# Mutations in a nanobody against a DUF4183 domain-containing protein from Bacillales

Target sequence: MALKIMKLAVFATTNVTANPVVSTFFYENAAQVVGAGTITIPVESFWTDTGANASTLPALTTNNSFFNVFINGIQQMGNLLAYTPGDTGTGQLVVTVPEGSTVEAGVPIVLSVTNYTPAAATDILT

Starting nanobody, numbered sequentially along the chain: EVQLVESGGGVVQPGGSLRLSCVASRIIVEFSIMAWYRQTPGNQRDWLATISIFGRLYYADSVKGRFTVSRDNAKNTVYLQMNSLRPEDTALYYCRDSDYDYWGQGTLVTVSS

This is the structural model for those sequences.
Amino acid sequence: MALKIMKLAVFATTNVTANPVVSTFFYENAAQVVGAGTITIPVESFWTDTGANASTLPALTTNNSFFNVFINGIQQMGNLLAYTPGDTGTGQLVVTVPEGSTVEAGVPIVLSVTNYTPAAATDILT
Amino acid sequence: EVQLVESGGGVVQPGGSLRLSCVASRIIVEFSIMAWYRQTPGNQRDWLATISIFGRLYYADSVKGRFTVSRDNAKNTVYLQMNSLRPEDTALYYCRDSDYDYWGQGTLVTVSS
């Protein structure tokens, strides 16, 4: 049994933009944490990269986002991190400090969040 | 070479006060995370207070409200003002550059009647 479909001649040109948005948040660890333990940073305890107090941790765009955490310039493994987006009262970052590790007081913790909003515009010629 | 030299220790009665000094060389305290620790014999060094590079002050619960950390950038010196001293504050007190793990030799504080 053969199915016949009319074949359409189609030409397409697609213009794609990535549209990245980077949000950077800064915190100083308030007290020495000797593992095993956690550091919980509510959003209001972060500064933005302009030095203002933060009020929102951005939602992560599905399949188009990532975040990184640096402690004293050292990137942290993702399994030690729990990111909760939201406004004051909800948004937070939790950093796990494993046994045998120590995070000193005054150490900077930097959270960088990247979201993309990709766009495509396709022109079709027939 | 980096040197941190603590001074100002001594013998003091309970309820008294002392001011410790930490003079740094070959590092700039303004651009370092500077901290005070203390150690009793047979124990690990306990963190007490930190002044961050942004000038923020952090304290252990055991000394909060009694101890004050500060710095004088012109003298490249960090201070620990210790008030309302208790016998359990008797220890060897250390200054530390937390970024590069430099330590001083310590200054002894004895609180006894």

All structures and binding outcomes described here were computed, and none was measured in an assay.

## Isoleucine 33 to serine and tyrosine 58 to aspartate

The first mutant changed the nanobody's isoleucine 33 to serine and tyrosine 58 to aspartate, which was predicted to compromise binding severely. The starting design therefore remained the template, the best design so far and the basis for the next mutant. In it, Ile33 of CDR1 lay against target Gly106 and Val107, while Tyr58 of CDR2 hydrogen-bonded to target Glu28 and rested on Glu28, Ala30 and Gly106. The mutant could not be placed reliably on the target. Both mutations removed nonpolar surface, and the aspartate may also have repelled Glu28, but their effects could not be separated.

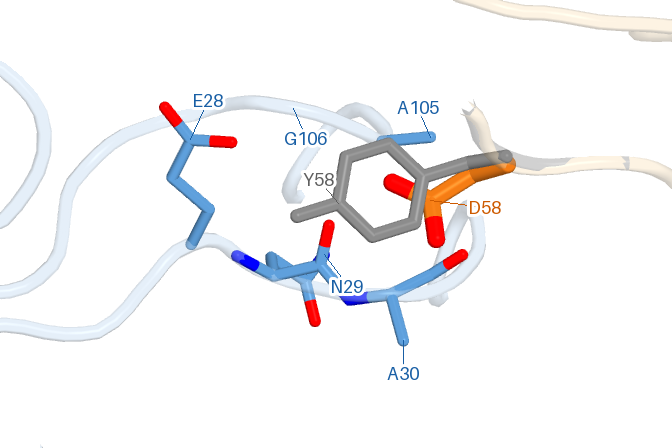
Tyrosine 58 to aspartate, overlaid on the template's pose, with the old side chain in gray, the new one in orange and target residues, including Glu28, Ala30 and Gly106, in blue. Each close-up shows one of several predicted models, with close polar atoms joined by dashes; only those that persist from model to model count as bonds in the text.

## Serine 52 to arginine

Swapping serine 52 to arginine in CDR2 left the nanobody a much weaker predicted binder, and the template was kept. The serine had hydrogen-bonded to target Glu28, whereas the mutant had no dependable binding pose. Arginine can pair with glutamate, so its bulk was a likelier obstacle than its charge.

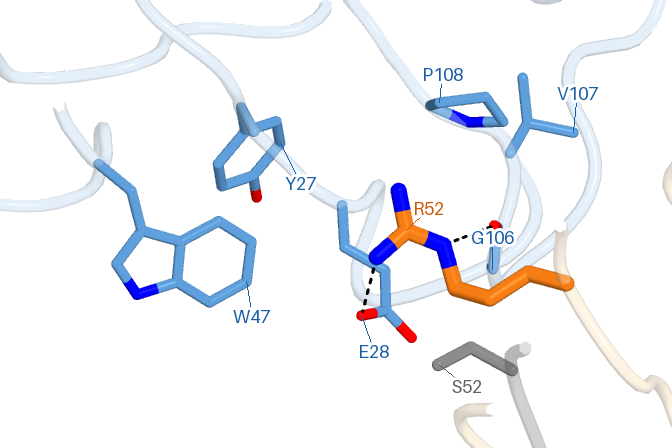
Serine 52 to arginine, with target Glu28, Trp47, Gly106 and Val107.

## Serine 52 to glutamate

The mutant changing serine 52 to glutamate was classed as strongly affinity-reducing in the predictions and was discarded. No convincing complex emerged. A hydroxyl able to donate a hydrogen bond to target Glu28 had given way to a longer side chain that would probably repel it.

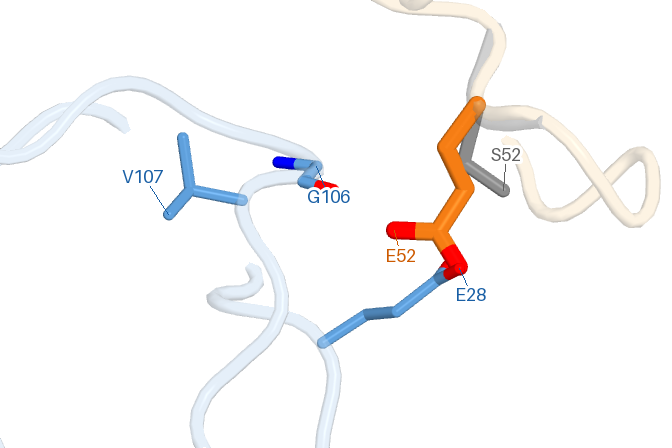
Serine 52 to glutamate, overlaid on the template's pose beside target Glu28, Gly106 and Val107.

## Serine 52 to proline

With serine 52 changed to proline, predicted binding was badly compromised, and the serine stayed. The mutant's position on the target was again uncertain. Proline is compact, but it has no hydrogen to donate to target Glu28, and its ring may have distorted the CDR2 backbone.

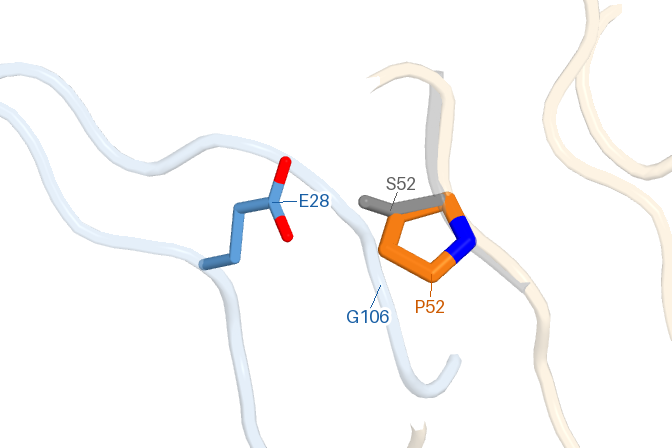
Serine 52 to proline, overlaid on the template's pose beside target Glu28 and Gly106.

## Arginine 56 to methionine

Changing arginine 56 to methionine in CDR2 gave a binder predicted to be about as good as the template, which was retained. The arginine had leaned on the target's Trp47, and the methionine lay against target Glu28 instead. One contact apparently compensated for the other, suggesting that positive charge was dispensable here.

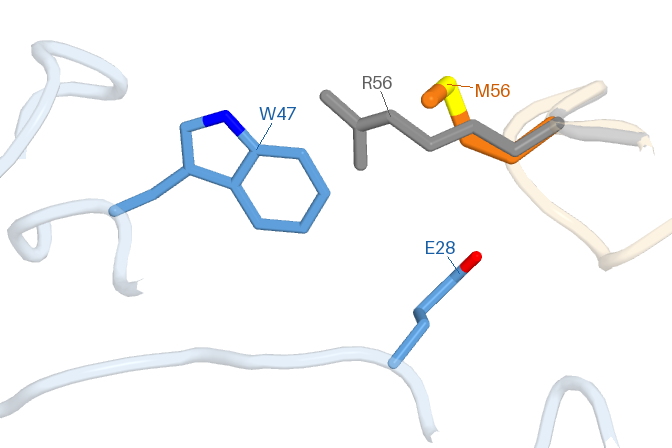
Arginine 56 to methionine, with target Glu28 and Trp47.

## Phenylalanine 54 to arginine and arginine 96 to tyrosine

The mutant combining phenylalanine 54 to arginine with arginine 96 to tyrosine was classed as affinity-enhancing in the predictions and became the template. In CDR2, Arg54 lay against target Glu28, as the phenylalanine had. In CDR3, Arg96 had formed a salt bridge with target Glu104, which Tyr96 only grazed. The nanobody's framework Tyr37 also gained a hydrogen bond to target Gln32. That bond, or positive charge near Glu28, may have offset the lost salt bridge, but neither mutation could be credited alone.

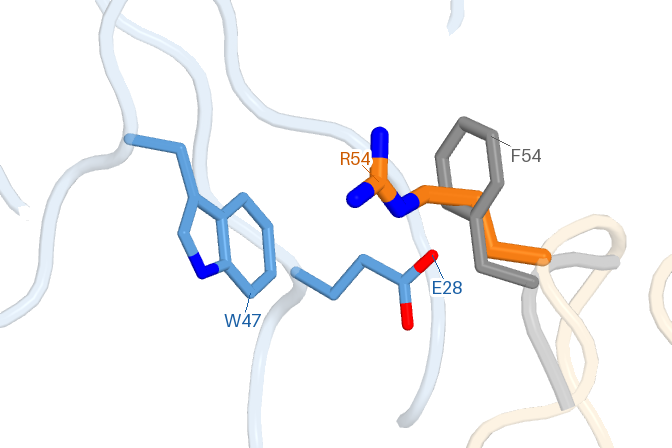
Phenylalanine 54 to arginine, with target Glu28 and Trp47.

## Isoleucine 33 to tyrosine and tyrosine 58 to glutamate

Changing isoleucine 33 to tyrosine together with tyrosine 58 to glutamate was predicted to impair binding greatly, and neither mutation was kept. No reliable pose was found. A tyrosine may have been too large for the isoleucine's place on target Gly106 and Val107, while Glu58 would have put an acid where an aromatic ring had met target Glu28. Either could have been responsible.

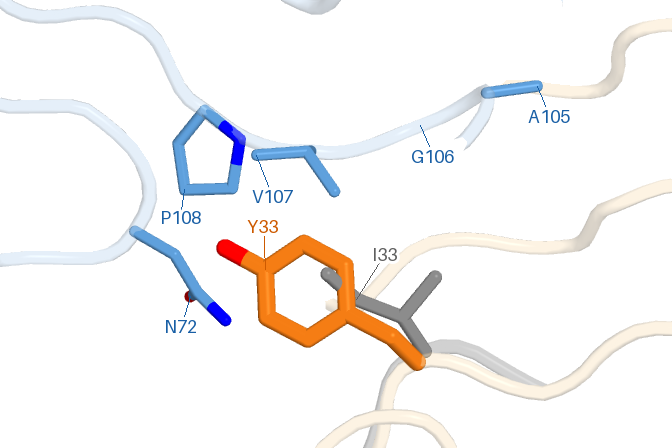
Isoleucine 33 to tyrosine, overlaid on the template's pose near target Gly106, Val107 and Pro108.

## Serine 98 to phenylalanine and aspartate 99 to valine

Swapping serine 98 to phenylalanine and aspartate 99 to valine in CDR3 produced a far weaker predicted binder, so the template stood. Ser98 had only brushed target Glu104, but Asp99 had hydrogen-bonded to target Asn72, which a valine side chain cannot do. The mutant lacked a credible pose, perhaps through loss of that bond or crowding by the phenyl ring.

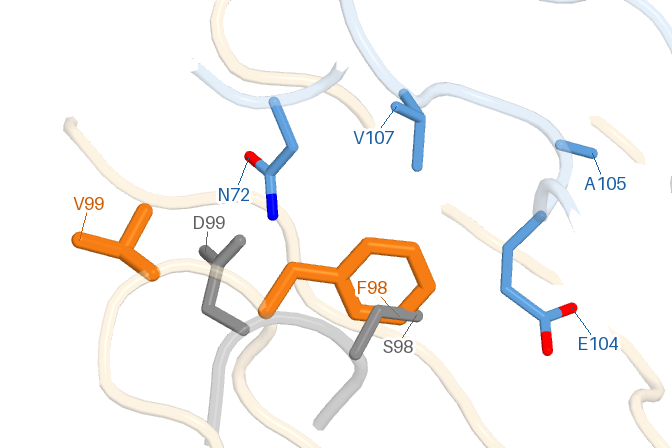
Serine 98 to phenylalanine and aspartate 99 to valine, with target Asn72, Glu104, Ala105 and Val107.

## Serine 52 to isoleucine and tyrosine 96 to alanine

The mutant pairing serine 52 to isoleucine with tyrosine 96 to alanine was predicted to be strongly affinity-reducing and was set aside. Its placement was unresolved. In the template, Ser52 both bonded to target Glu28 and sat against target Gly106, whereas Tyr96 hardly reached target Glu104. The earlier mutants made position 52 the likelier cause, although the alanine may have contributed.

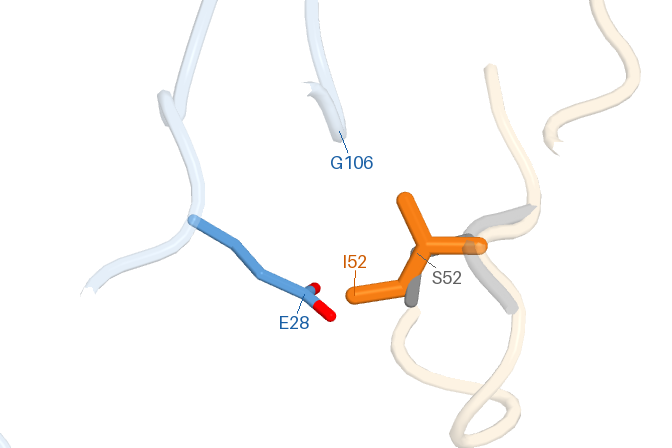
Serine 52 to isoleucine, overlaid on the template's pose beside target Glu28 and Gly106.

## Serine 98 to isoleucine

When serine 98 was changed to isoleucine, predicted binding improved, and this mutant became the template. Where the serine had scarcely met target Glu104, the isoleucine packed against it. Glutamate has nonpolar carbons beneath its charged tip, and the larger aliphatic side chain plausibly covered them. Position 98 could thus accept a hydrophobic residue, at least with Asp99 intact.

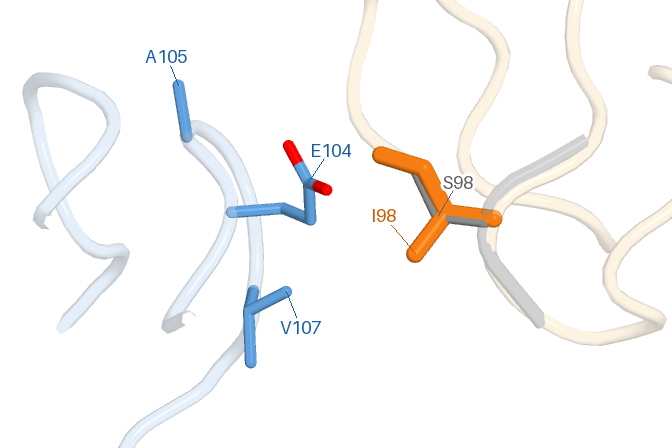
Serine 98 to isoleucine, with target Glu104, Ala105 and Val107.

## Isoleucine 28 to aspartate and arginine 54 to leucine

Swapping the nanobody's isoleucine 28 to aspartate and arginine 54 to leucine gave a stronger predicted binder, and both mutations entered the template. Position 28, in CDR1, made no lasting contact with the target in either form. Leu54 rested on target Glu28, as arginine and phenylalanine had, suggesting that this position needed a packing surface more than a charge. The contacts did not explain the gain or show which mutation supplied it.

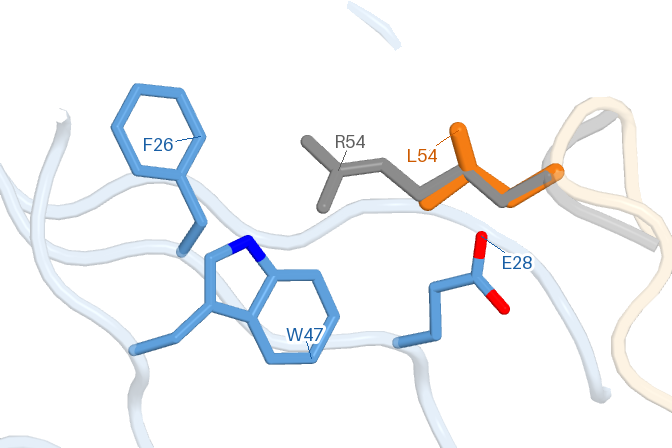
Arginine 54 to leucine, with target Phe26, Glu28 and Trp47.

## Tyrosine 58 to arginine

The mutant changing tyrosine 58 to arginine was classed as sharply affinity-reducing in the predictions and was not kept. The arginine still reached target Ala30, but the tyrosine's hydrogen bond to Glu28 and its packing on Glu28 and Gly106 were gone. The nanobody's Leu54 also lost contact with Glu28. A favorable charge apparently could not replace the flat ring and its hydroxyl.

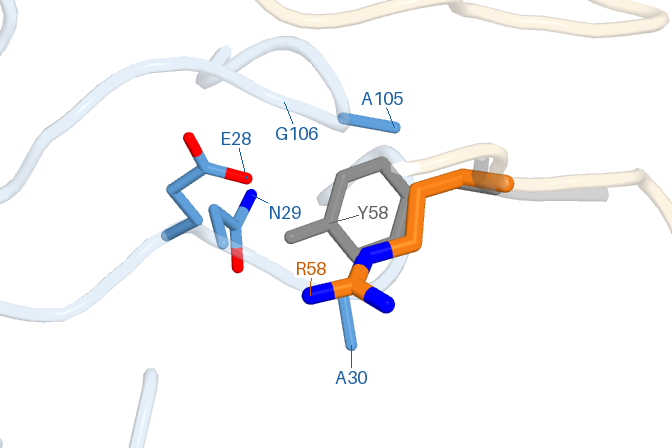
Tyrosine 58 to arginine, with target Glu28, Ala30 and Gly106.

## Isoleucine 33 to leucine and aspartate 99 to arginine

Changing isoleucine 33 to leucine and aspartate 99 to arginine compromised predicted binding heavily, leaving the template as it was. Leu33 preserved the contacts with target Gly106 and Val107, but Arg99 only skimmed target Asn72, to which the aspartate had hydrogen-bonded. The nanobody's framework Trp47 also came away from target Ala31, and its Ser52 from Gly106. The lost bond was a plausible cause, although the leucine's different shape could have shifted the interface.

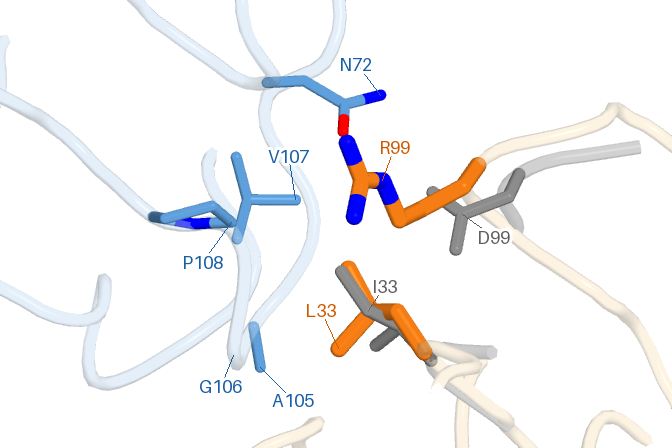
Isoleucine 33 to leucine and aspartate 99 to arginine, with target Asn72, Gly106 and Val107.

## Serine 52 to glycine

Swapping serine 52 to glycine made the nanobody a much poorer predicted binder, and the serine was retained. Glycine held neither the hydrogen bond to target Glu28 nor the contact with target Gly106, and the nanobody's Tyr58 no longer packed against Glu28. Since glycine could not have crowded the site, the serine's hydroxyl seemed to matter as well as its small size.

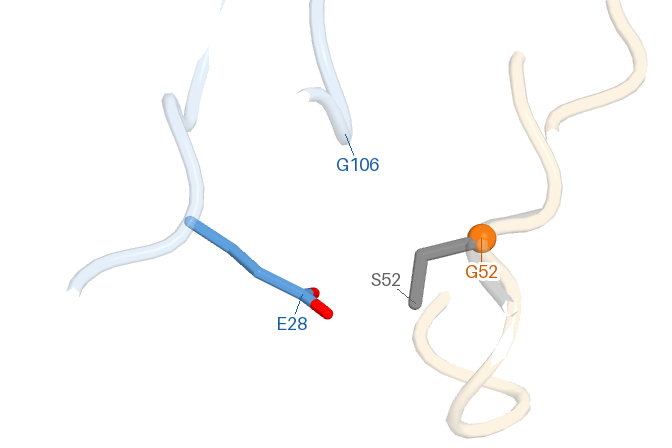
Serine 52 to glycine, with target Glu28 and Gly106.

## Tyrosine 96 to lysine

The mutant changing tyrosine 96 to lysine was predicted to be affinity-enhancing and replaced the template. The tyrosine had only grazed target Glu104, and the lysine made no persistent target contact. The nanobody's Tyr37 lost its bond to target Gln32, and its Ser52 lost contact with target Gly106, so the contacts did not account for the improvement. Longer-range attraction to Glu104 was possible, although the original arginine had carried the same charge.

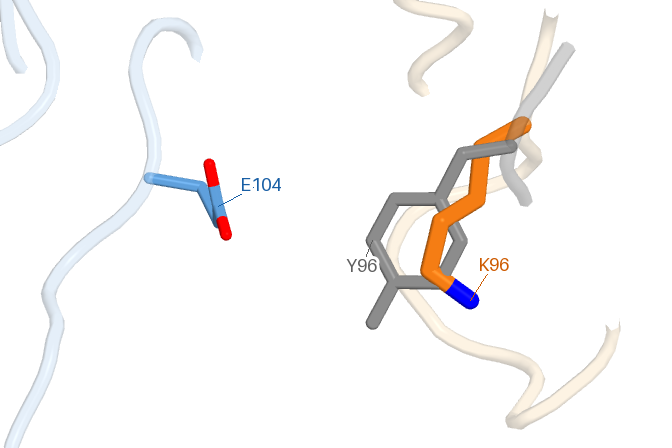
Tyrosine 96 to lysine, with target Glu104.

## Tyrosine 58 to lysine

With tyrosine 58 changed to lysine, predicted binding fell steeply, and the template was unchanged. No trustworthy pose remained. Like arginine, a flexible lysine probably could not reproduce the tyrosine's bond to target Glu28 together with its broad contact across Glu28, Ala30 and Gly106.

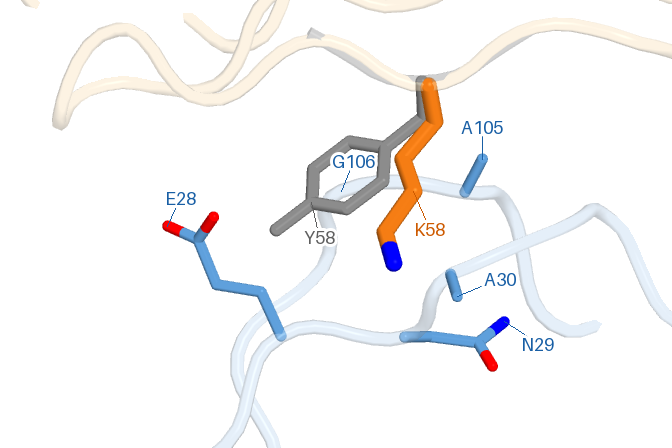
Tyrosine 58 to lysine, overlaid on the template's pose near target Glu28, Ala30 and Gly106.

## The resulting design and what the target favored

The best design carried isoleucine 28 to aspartate, phenylalanine 54 to leucine, arginine 96 to lysine and serine 98 to isoleucine. It was predicted to bind far better than the starting nanobody, with a confidently modelled interface.

Final sequence: EVQLVESGGGVVQPGGSLRLSCVASRIDVEFSIMAWYRQTPGNQRDWLATISILGRLYYADSVKGRFTVSRDNAKNTVYLQMNSLRPEDTALYYCKDIDYDYWGQGTLVTVSS

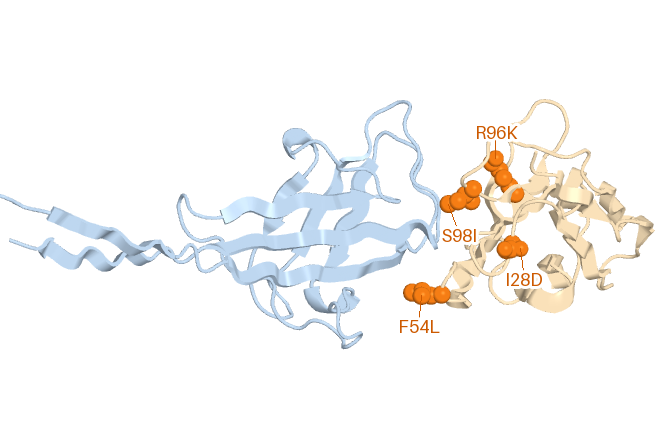
The whole final complex, with the target in pale blue, the nanobody in pale orange and side chains that differ from the start as orange spheres.

The predictions favored meeting target Glu28 with hydroxyl groups: a small serine at nanobody position 52 and a tyrosine at 58, whose ring also covered target Ala30 and Gly106. Every mutant that replaced either fared far worse, even with a positive charge. They also favored keeping Ile33 against target Gly106 and Val107 and Asp99 bonded to target Asn72, although these positions were changed only in double mutants. The nanobody's Tyr37, Trp47 and Thr50 were never varied; Tyr37 bonded to target Glu104, Trp47 lay on Ala31, Gln32 and Ala105, and Thr50 lay on Ala105.

Gains in predicted binding came around this core. Isoleucine was preferred to serine at nanobody position 98, against target Glu104, and lysine to tyrosine at 96, with no salt bridge required. Position 54 accepted varied side chains able to pack on target Glu28, and position 56 tolerated arginine or methionine. Above all, the predictions argued against enlarging Ser52 or removing its hydroxyl, and against trading the ring of Tyr58 for a charged side chain.